Client: What is the target, and how does the starting design sit on it?

Consultant: Which sequences are involved?

Client: The target is a GIY-YIG domain-containing protein, or possibly one domain of it: MRIRQPCVYILASGRNGTLYTGVTSNLPARIWQHRNDVVEGFSHRYQVHMLVWYEVHELMESAISREKAIKKWNRAWKLGLIEKTNPCWCDLYPDLIP

The starting design is a 93-residue minibinder: SEEEELEERAKLLKEMLEGVIEAVRKSGEKYGTEEEKKEVEELAKEAEETLKDTSLPASEKIKRLREVHRKLTRIAARNNRRRRRRERRERRQ

Predicted complex (target, then binder):
């Protein structure tokens, strides 16, 4: 697994909780930033920190396009995406650490 | 080989830390003490030197880089507490 890969990701405040969608070129560091409240904005304001889904891309443009699409989805579609691969809503962050 | 695999993991951990260090530097500009800013730079140097140190087995490199990660996390927590205190004070005004 490469650290410097474009990724789109979804954070949750808990099972079936508040959701946040983002994109990054360094997923482990970005999730660390969210968990430690060093990123200003929605995830900080509403304490949305648990990584519940992510998708690796070859190109940053592809990841950004995917992020924009997901942000426009209704909640049910986002929940479906998460539950397809992570039905337990497990925190995926520990698996990212080398 | 196992050593080569561990060396790759050490490199990956160092790459993660680069993003962590940058974030702590930014939050420290606004909320960090001068002592903490100095510690962050010392940790950044330690991480760089650890990865390059050919006298260390890869397992030791990983151990030391994880300790750098823990220390940076503690600094970030202190910065976050200071930010929260300032935000509460500003809302009262």
């Amino acid at each position: 697994m490469r650290i410097r890969q474009p990724c789109v990701y979804i954070l949750a405040s808990g099972r079936n909780g508040t959701l946040y969608t983002g994109v990054t070129s360094n997923l482990p560091a970005r999730i660390w930033q969210h968990r430690n409240d060093v990123v200003e904005g929605f995830s900080h304001r509403y304490q949305v920190h648990m990584l519940v889904w992510y998708e690796v891309h070859e190109l940053m443009e592809s990841a950004i396009s995917r992020e924009k699409a997901i942000k426009k989805w209704n909640r049910a579609w986002k929940l479906g995406l998460i539950e397809k691969t992570n039905p337990c809503w497990c925190d995926l962050y520990p698996d990212l650490i080398p | 080989s196992e050593e080569e695999e561990l060396e790759e993991r050490a490199k990956l951990l160092k790459e993660m830390l680069e993003g962590v260090i940058e974030a702590v530097r930014k939050s420290g500009e606004k909320y960090g003490t001068e002592e903490e800013k100095k510690e962050v730079e010392e940790l950044a140097k330690e991480a760089e030197e650890t990865l390059k140190d050919t006298s260390l087995p890869a397992s030791e490199k990983i151990k030391r880089l994880r300790e750098v990660h823990r220390k940076l996390t503690r600094i970030a927590a202190r910065n976050n507490r200071r930010r929260r205190r300032r935000e509460r004070r500003e809302r009262r005004q």

Consultant: It has no reliably placed position on the target. Every structure and outcome here is a computed prediction, untested by experiment.

Client: The opening round puts S27A in the binder's helix 1 and N80Q in helix 3. What follows?

Consultant: Expected affinity stays about the same. Dropping a hydroxyl and lengthening an amide leave the binder's placement uncertain, so the starting design stands.

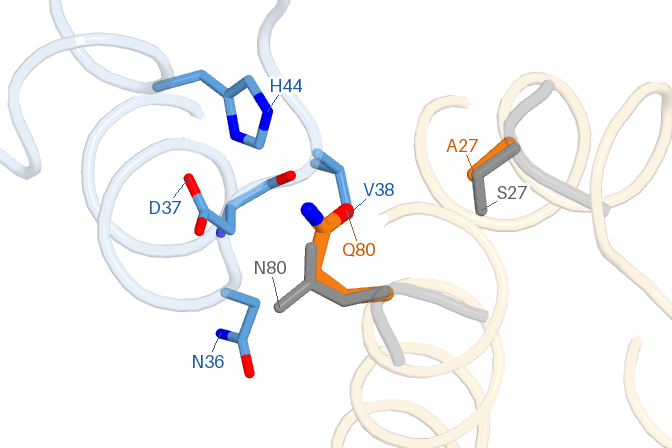
Binder replacements N80Q and S27A with target N36, D37, V38 and H44; in close-ups, old side chains are gray, new ones orange and target residues blue. In every panel, a dashed line is a polar contact in that particular model; the text counts only contacts that most of the models share.

Client: What about E18A and V20A in helix 1, with E87R in helix 3?

Consultant: Again, no real change in affinity is expected. Trimming side chains and reversing a charge bring no settled interface, and nothing carries forward.

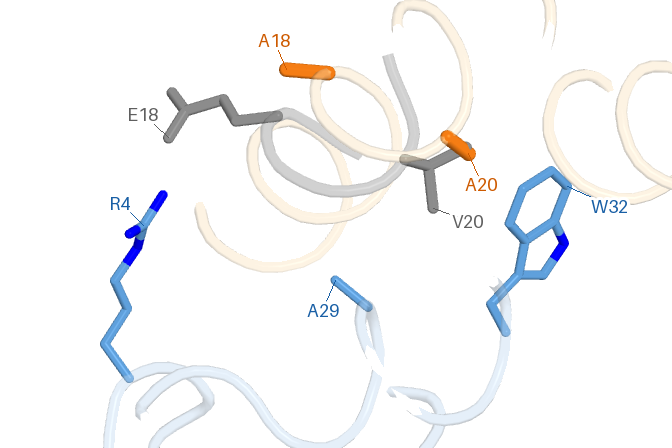
Binder V20A and E18A with target R4, A29 and W32.

Client: And A23G in helix 1, with R66E in helix 3?

Consultant: This pair is expected to enhance affinity greatly, making it the best design so far. The binder now has a defined position, with its G23 grazing target Q33 and V38, while its E66 makes no lasting contact. Losing the methyl may let the helix approach more closely, but neither replacement can be credited alone.

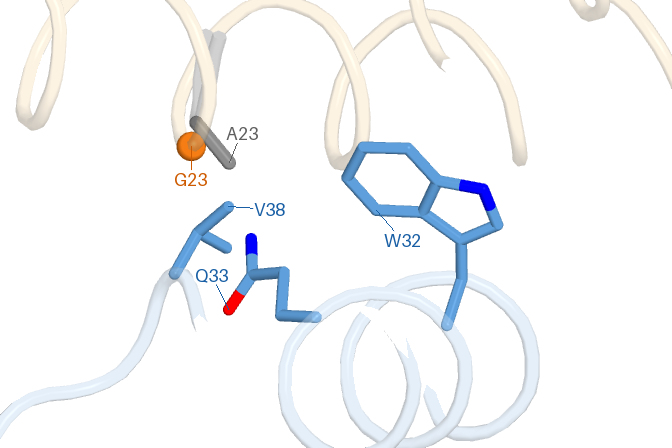
Binder A23G with target W32, Q33 and V38.

Client: What do G23K, L72F and E87Q do to that design?

Consultant: They are expected to reduce affinity sharply. The binder's placement becomes uncertain, including its E87 hydrogen bond to target H44 and its L72 brush with target W32. A long lysine may not fit where glycine lay against the target, though the other replacements could contribute.

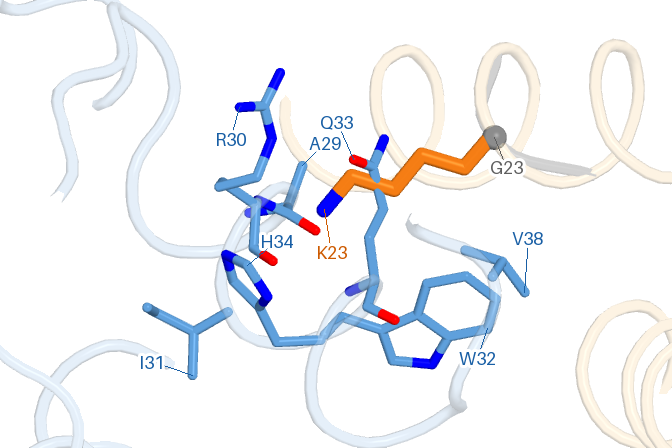
Binder G23K, laid onto the earlier design's pose, with target W32, Q33 and V38.

Client: How about R9K, early in helix 1, with E87P?

Consultant: Expect a large reduction in affinity. Binder R9 rests against target P98, which lysine hardly reaches. Proline at binder 87 gives up the hydrogen bond and packing with target H44, and may disturb the helix. A new salt bridge from binder R83 to target E40 does not compensate.

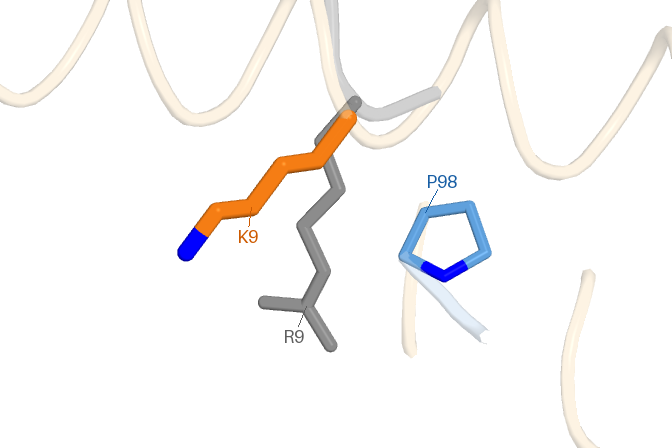
Binder R9K with target P98.

Client: What happens with V20D and T73S?

Consultant: Affinity is expected to fall steeply, and the binder loses its defined position. Its V20 and T73 both lie against target W32, with T73 also hydrogen bonding to it. Aspartate probably suits that aromatic surface poorly, while serine keeps a hydroxyl but lacks threonine's methyl.

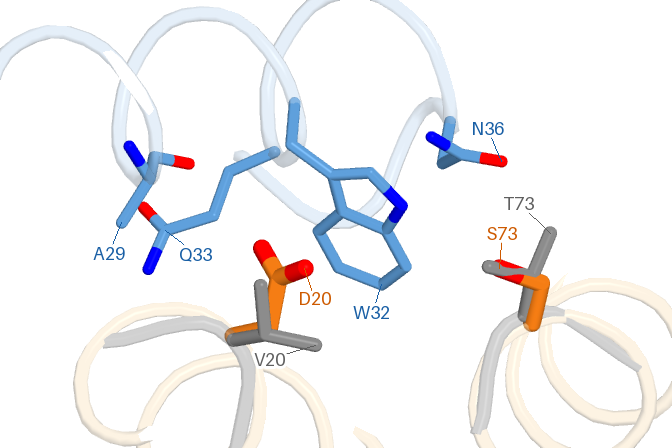
Binder V20D and T73S, laid onto the earlier design's pose, with target A29, W32, Q33 and N36.

Client: And M16F in helix 1, with H69L in helix 3?

Consultant: These are expected to enhance affinity, and both join the best design so far. Binder F16 keeps methionine's contacts with target P28, A29 and I97 and also reaches target W32. Binder L69 still lies against that tryptophan, without histidine's hydrogen bond. Together they suggest this patch favors nonpolar coverage.

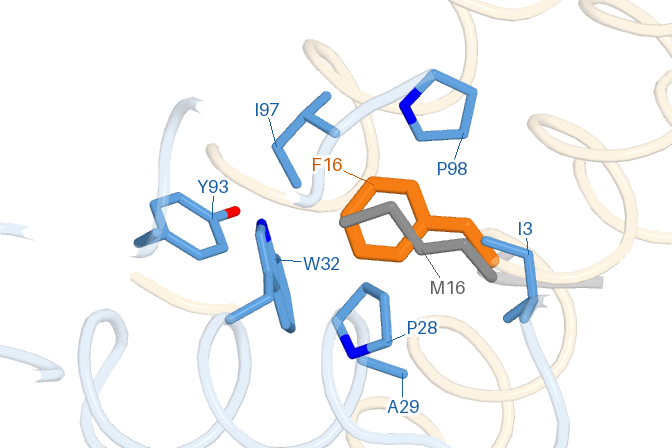
Binder M16F with target P28, A29, W32 and I97.

Client: What comes of L69Y and R83N, both in helix 3?

Consultant: The pair is expected to reduce affinity. Binder Y69 gains a hydrogen bond to target W32, but binder T73 loses its own. Binder R83 forms a salt bridge with target E40 and hydrogen bonds to target H44 and the D37 backbone. Short, neutral asparagine only skims that histidine, a plausible cost.

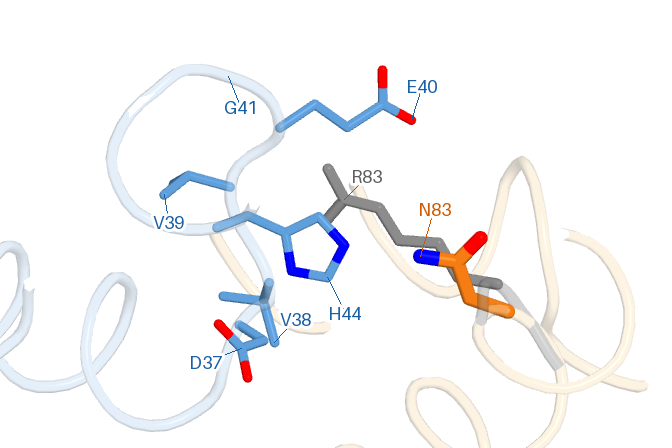
Binder R83N with target D37, E40 and H44.

Client: What about F16L, V24A and E87R?

Consultant: A much lower affinity is expected. Binder L16 keeps target P28 and A29 but loses W32 and I97, and binder A24 largely withdraws from target W32. Binder R87 trades target H44 for a salt bridge with E40, against which binder R83 stops packing. Shrinking the nonpolar side chains may outweigh the gains, which include binder V20 reaching target A29.

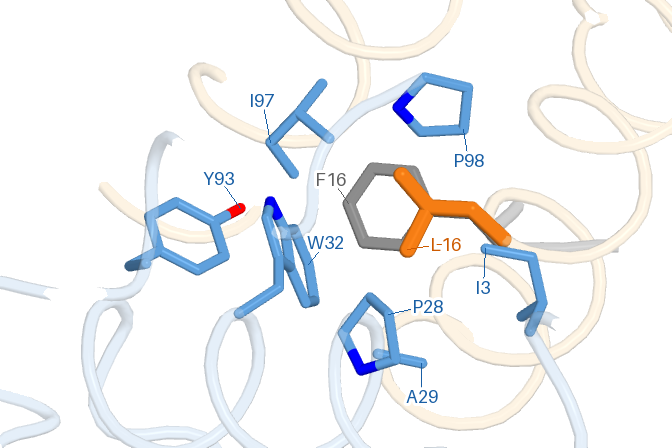
Binder F16L with target P28, A29, W32 and I97.

Client: Suppose E87R comes with F16I and G19S?

Consultant: That is expected to reduce affinity severely, leaving no dependable binding position. Binder G19 hydrogen bonds through its backbone to target Q33, so even serine might crowd it. Losing the ring at binder 16 or binder E87's bond to target H44 could matter as much.

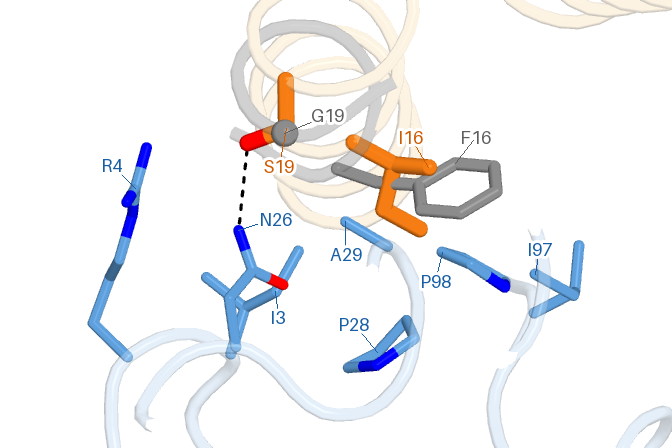
Binder F16I and G19S with target N26, P28, A29 and I97.

Client: How do R9I and K30N fare in helix 1?

Consultant: Expected affinity drops a long way. Binder I9 still meets target P98, but neutral N30 cannot keep lysine's salt bridge to target E40. Binder S27, T73 and N80 also lose contacts with target V38, W32 and D37, respectively, suggesting a wider loosening.

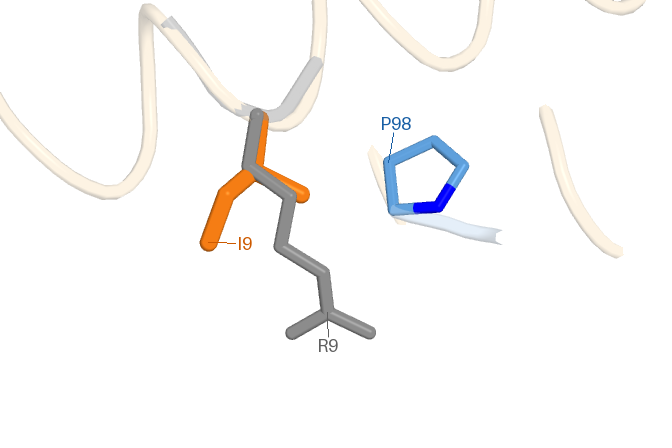
Binder R9I with target P98.

Client: And V20K with R84E?

Consultant: A major reduction in affinity is expected, and the binder's position becomes unclear. Its K20 brings charge to the contact with target W32. Its R84 had a salt bridge to target D37 and a hydrogen bond to target Q47, and glutamate would probably repel that aspartate.

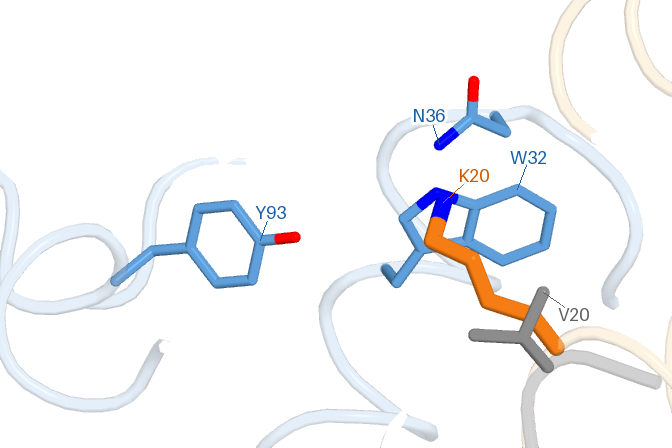
Binder V20K, laid onto the earlier design's pose, with target W32, N36 and Y93.

Client: What is the effect of E18V and L72R?

Consultant: They are expected to reduce affinity heavily, with no reliable placement remaining. Valine cannot maintain binder E18's salt bridge to target R4, and arginine at binder 72 puts a bulky charge near target W32. Either could be responsible.

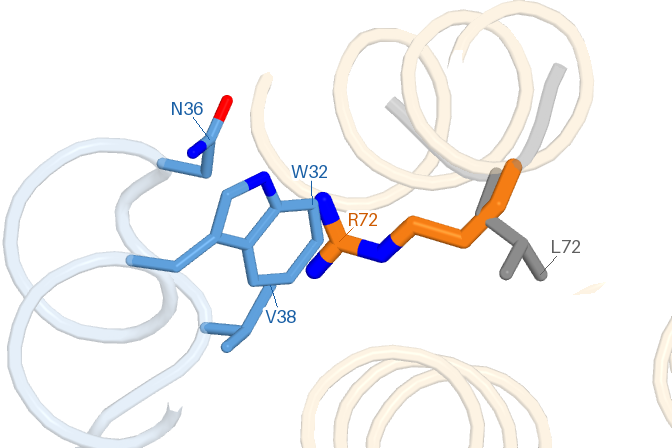
Binder L72R, laid onto the earlier design's pose, with target W32, N36 and V38.

Client: What about E15K with R83V?

Consultant: Affinity is expected to be far lower. Binder E15 lies against target I3 and makes a backbone hydrogen bond to target N26; lysine only brushes them. Its charge may disfavor target R4, whose salt bridge with binder E18 disappears. Binder V83 also surrenders arginine's polar bonds around target D37, E40 and H44.

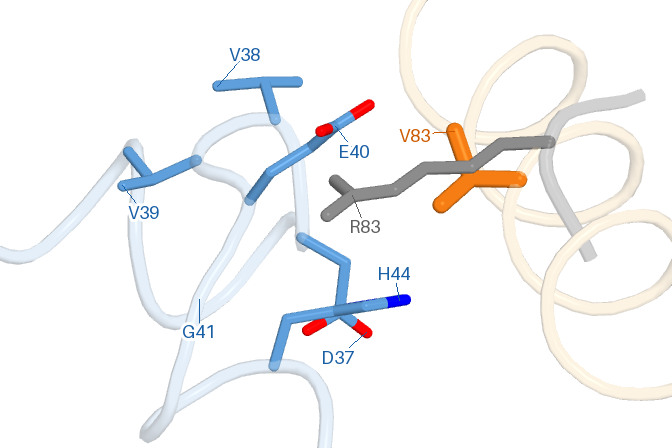
Binder R83V with target D37, E40 and H44.

Client: How does helix 1 take L12M, L13W and S27W?

Consultant: The combination is expected to enhance affinity and becomes the best design so far. Binder M12 retains target I3 and P98. Where leucine scarcely met target P98, binder W13 covers it and I97 and hydrogen bonds to the P98 backbone. Binder W27 extends from target V38 to V39. The broad rings plausibly cover more nonpolar surface, though credit is shared. Meanwhile, binder F16 exchanges target W32 for P98, and binder R83 no longer packs against target E40.

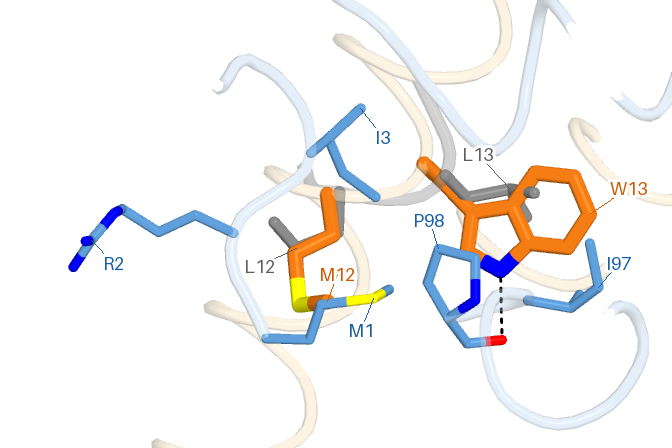
Binder L12M and L13W with target I3, I97 and P98.

Client: What do F16I and W27V do from there?

Consultant: They are expected to reduce affinity. Binder I16 gains target I3 but loses A29 and I97, while binder V27 no longer reaches target V39. Hydrogen bonds from binder W13 to target P98 and binder Y31 to target E40 also go. Smaller branched side chains seem to fill these sites less well.

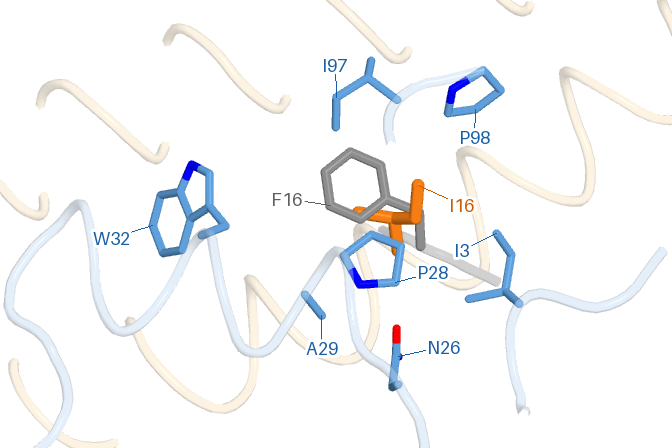
Binder F16I with target I3, P28, A29, I97 and P98.

Client: And F16W with K30Q?

Consultant: The expected result is a large reduction in affinity. Binder W16 adds target Y93 and a hydrogen bond to the target's P28 backbone, but binder W13 loses target I97. Binder Q30 forfeits the salt bridge to target E40. That lost charge pair may dominate, or the bigger ring may crowd its neighbor.

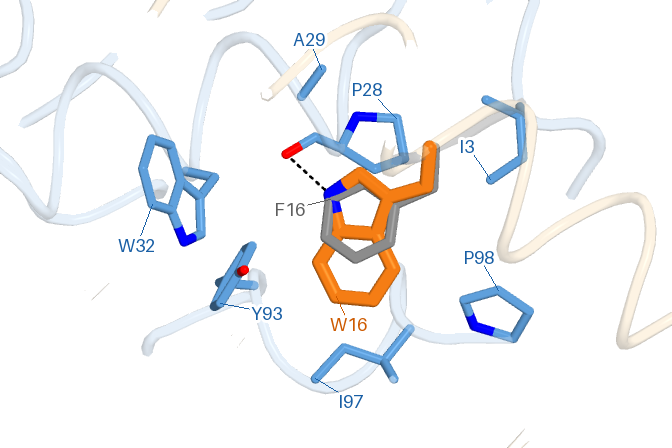
Binder F16W with target P28, A29, Y93, I97 and P98.

Client: What about R9D and E15P?

Consultant: Affinity is expected to decline. Binder D9 sits closer against target P98, but P15 loses glutamate's hydrogen bond to the target's R4 backbone. Binder W13 loses target I97 and its bond to P98, and binder L72 leaves target W32. Proline may distort helix 1.

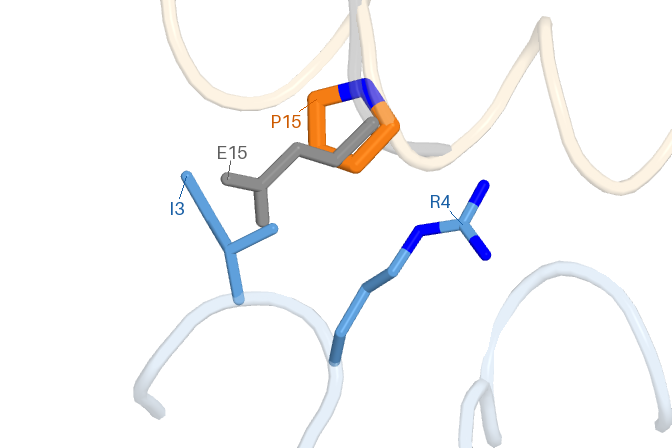
Binder E15P with target I3 and R4.

Client: And R9K with T73D?

Consultant: These are expected to reduce affinity, although the contacts do not show why. Binder D73 keeps the hydrogen bond to target W32, binder K9 settles against target P98, and binder F16 gains target I3.

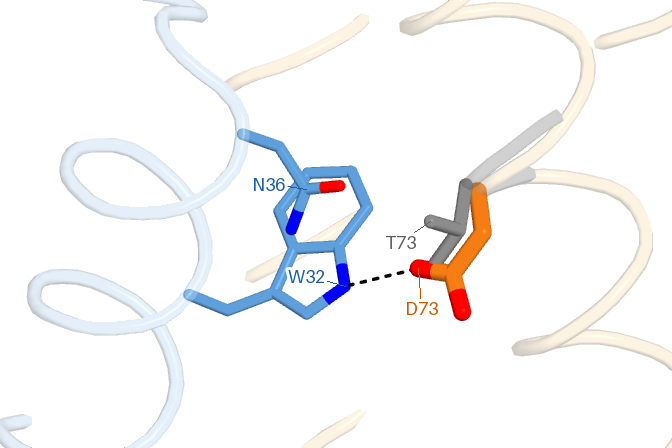
Binder T73D with target W32 and N36.

Client: Which design is best overall?

Consultant: The one carrying L12M, L13W, M16F, A23G, S27W, R66E and H69L. Its interface is confidently predicted, and its expected affinity far exceeds the starting design's.

Its sequence is: SEEEELEERAKMWKEFLEGVIEGVRKWGEKYGTEEEKKEVEELAKEAEETLKDTSLPASEKIKRLEEVLRKLTRIAARNNRRRRRRERRERRQ

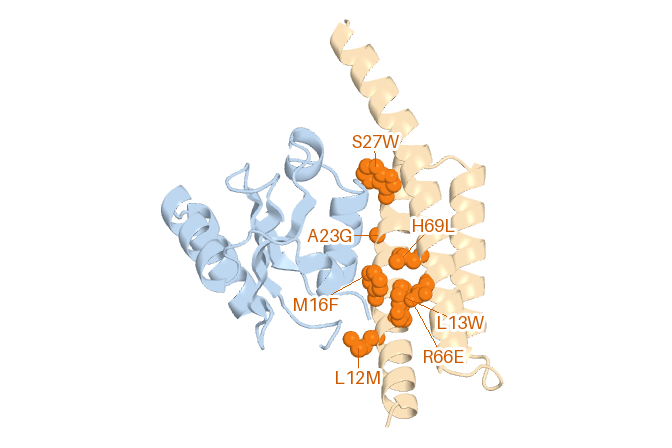
The final complex, with the target pale blue, the binder pale orange and side chains that differ from the start as orange spheres.

Client: What does this target want from a binder?

Consultant: The predictions favor nonpolar coverage flanked by matched charges, supplied by helices 1 and 3. Replacements always come in groups, so individual preferences are inferences.

Binder M12, W13 and F16 cover the patch formed by target I3, P28, A29, I97 and P98, and binder W27 covers target V38 and V39. Around target W32, the favored binder residues are nonpolar V20, V24, L69 and L72, with T73 supplying a hydrogen bond. Glycines at binder 19 and 23 appear to allow a close approach.

At the edges, the predictions favor acidic binder E15 and E18 by target R4, basic K30 beside Y31 facing target E40, and R84 with N80 by target D37. Binder R83 and E87 hydrogen bond to target H44.

They disfavor new charges near target W32, bulk at the binder's glycines, smaller side chains at binder 16, 24 and 27, prolines in the contacting helices, and removing or reversing the charges at the edges.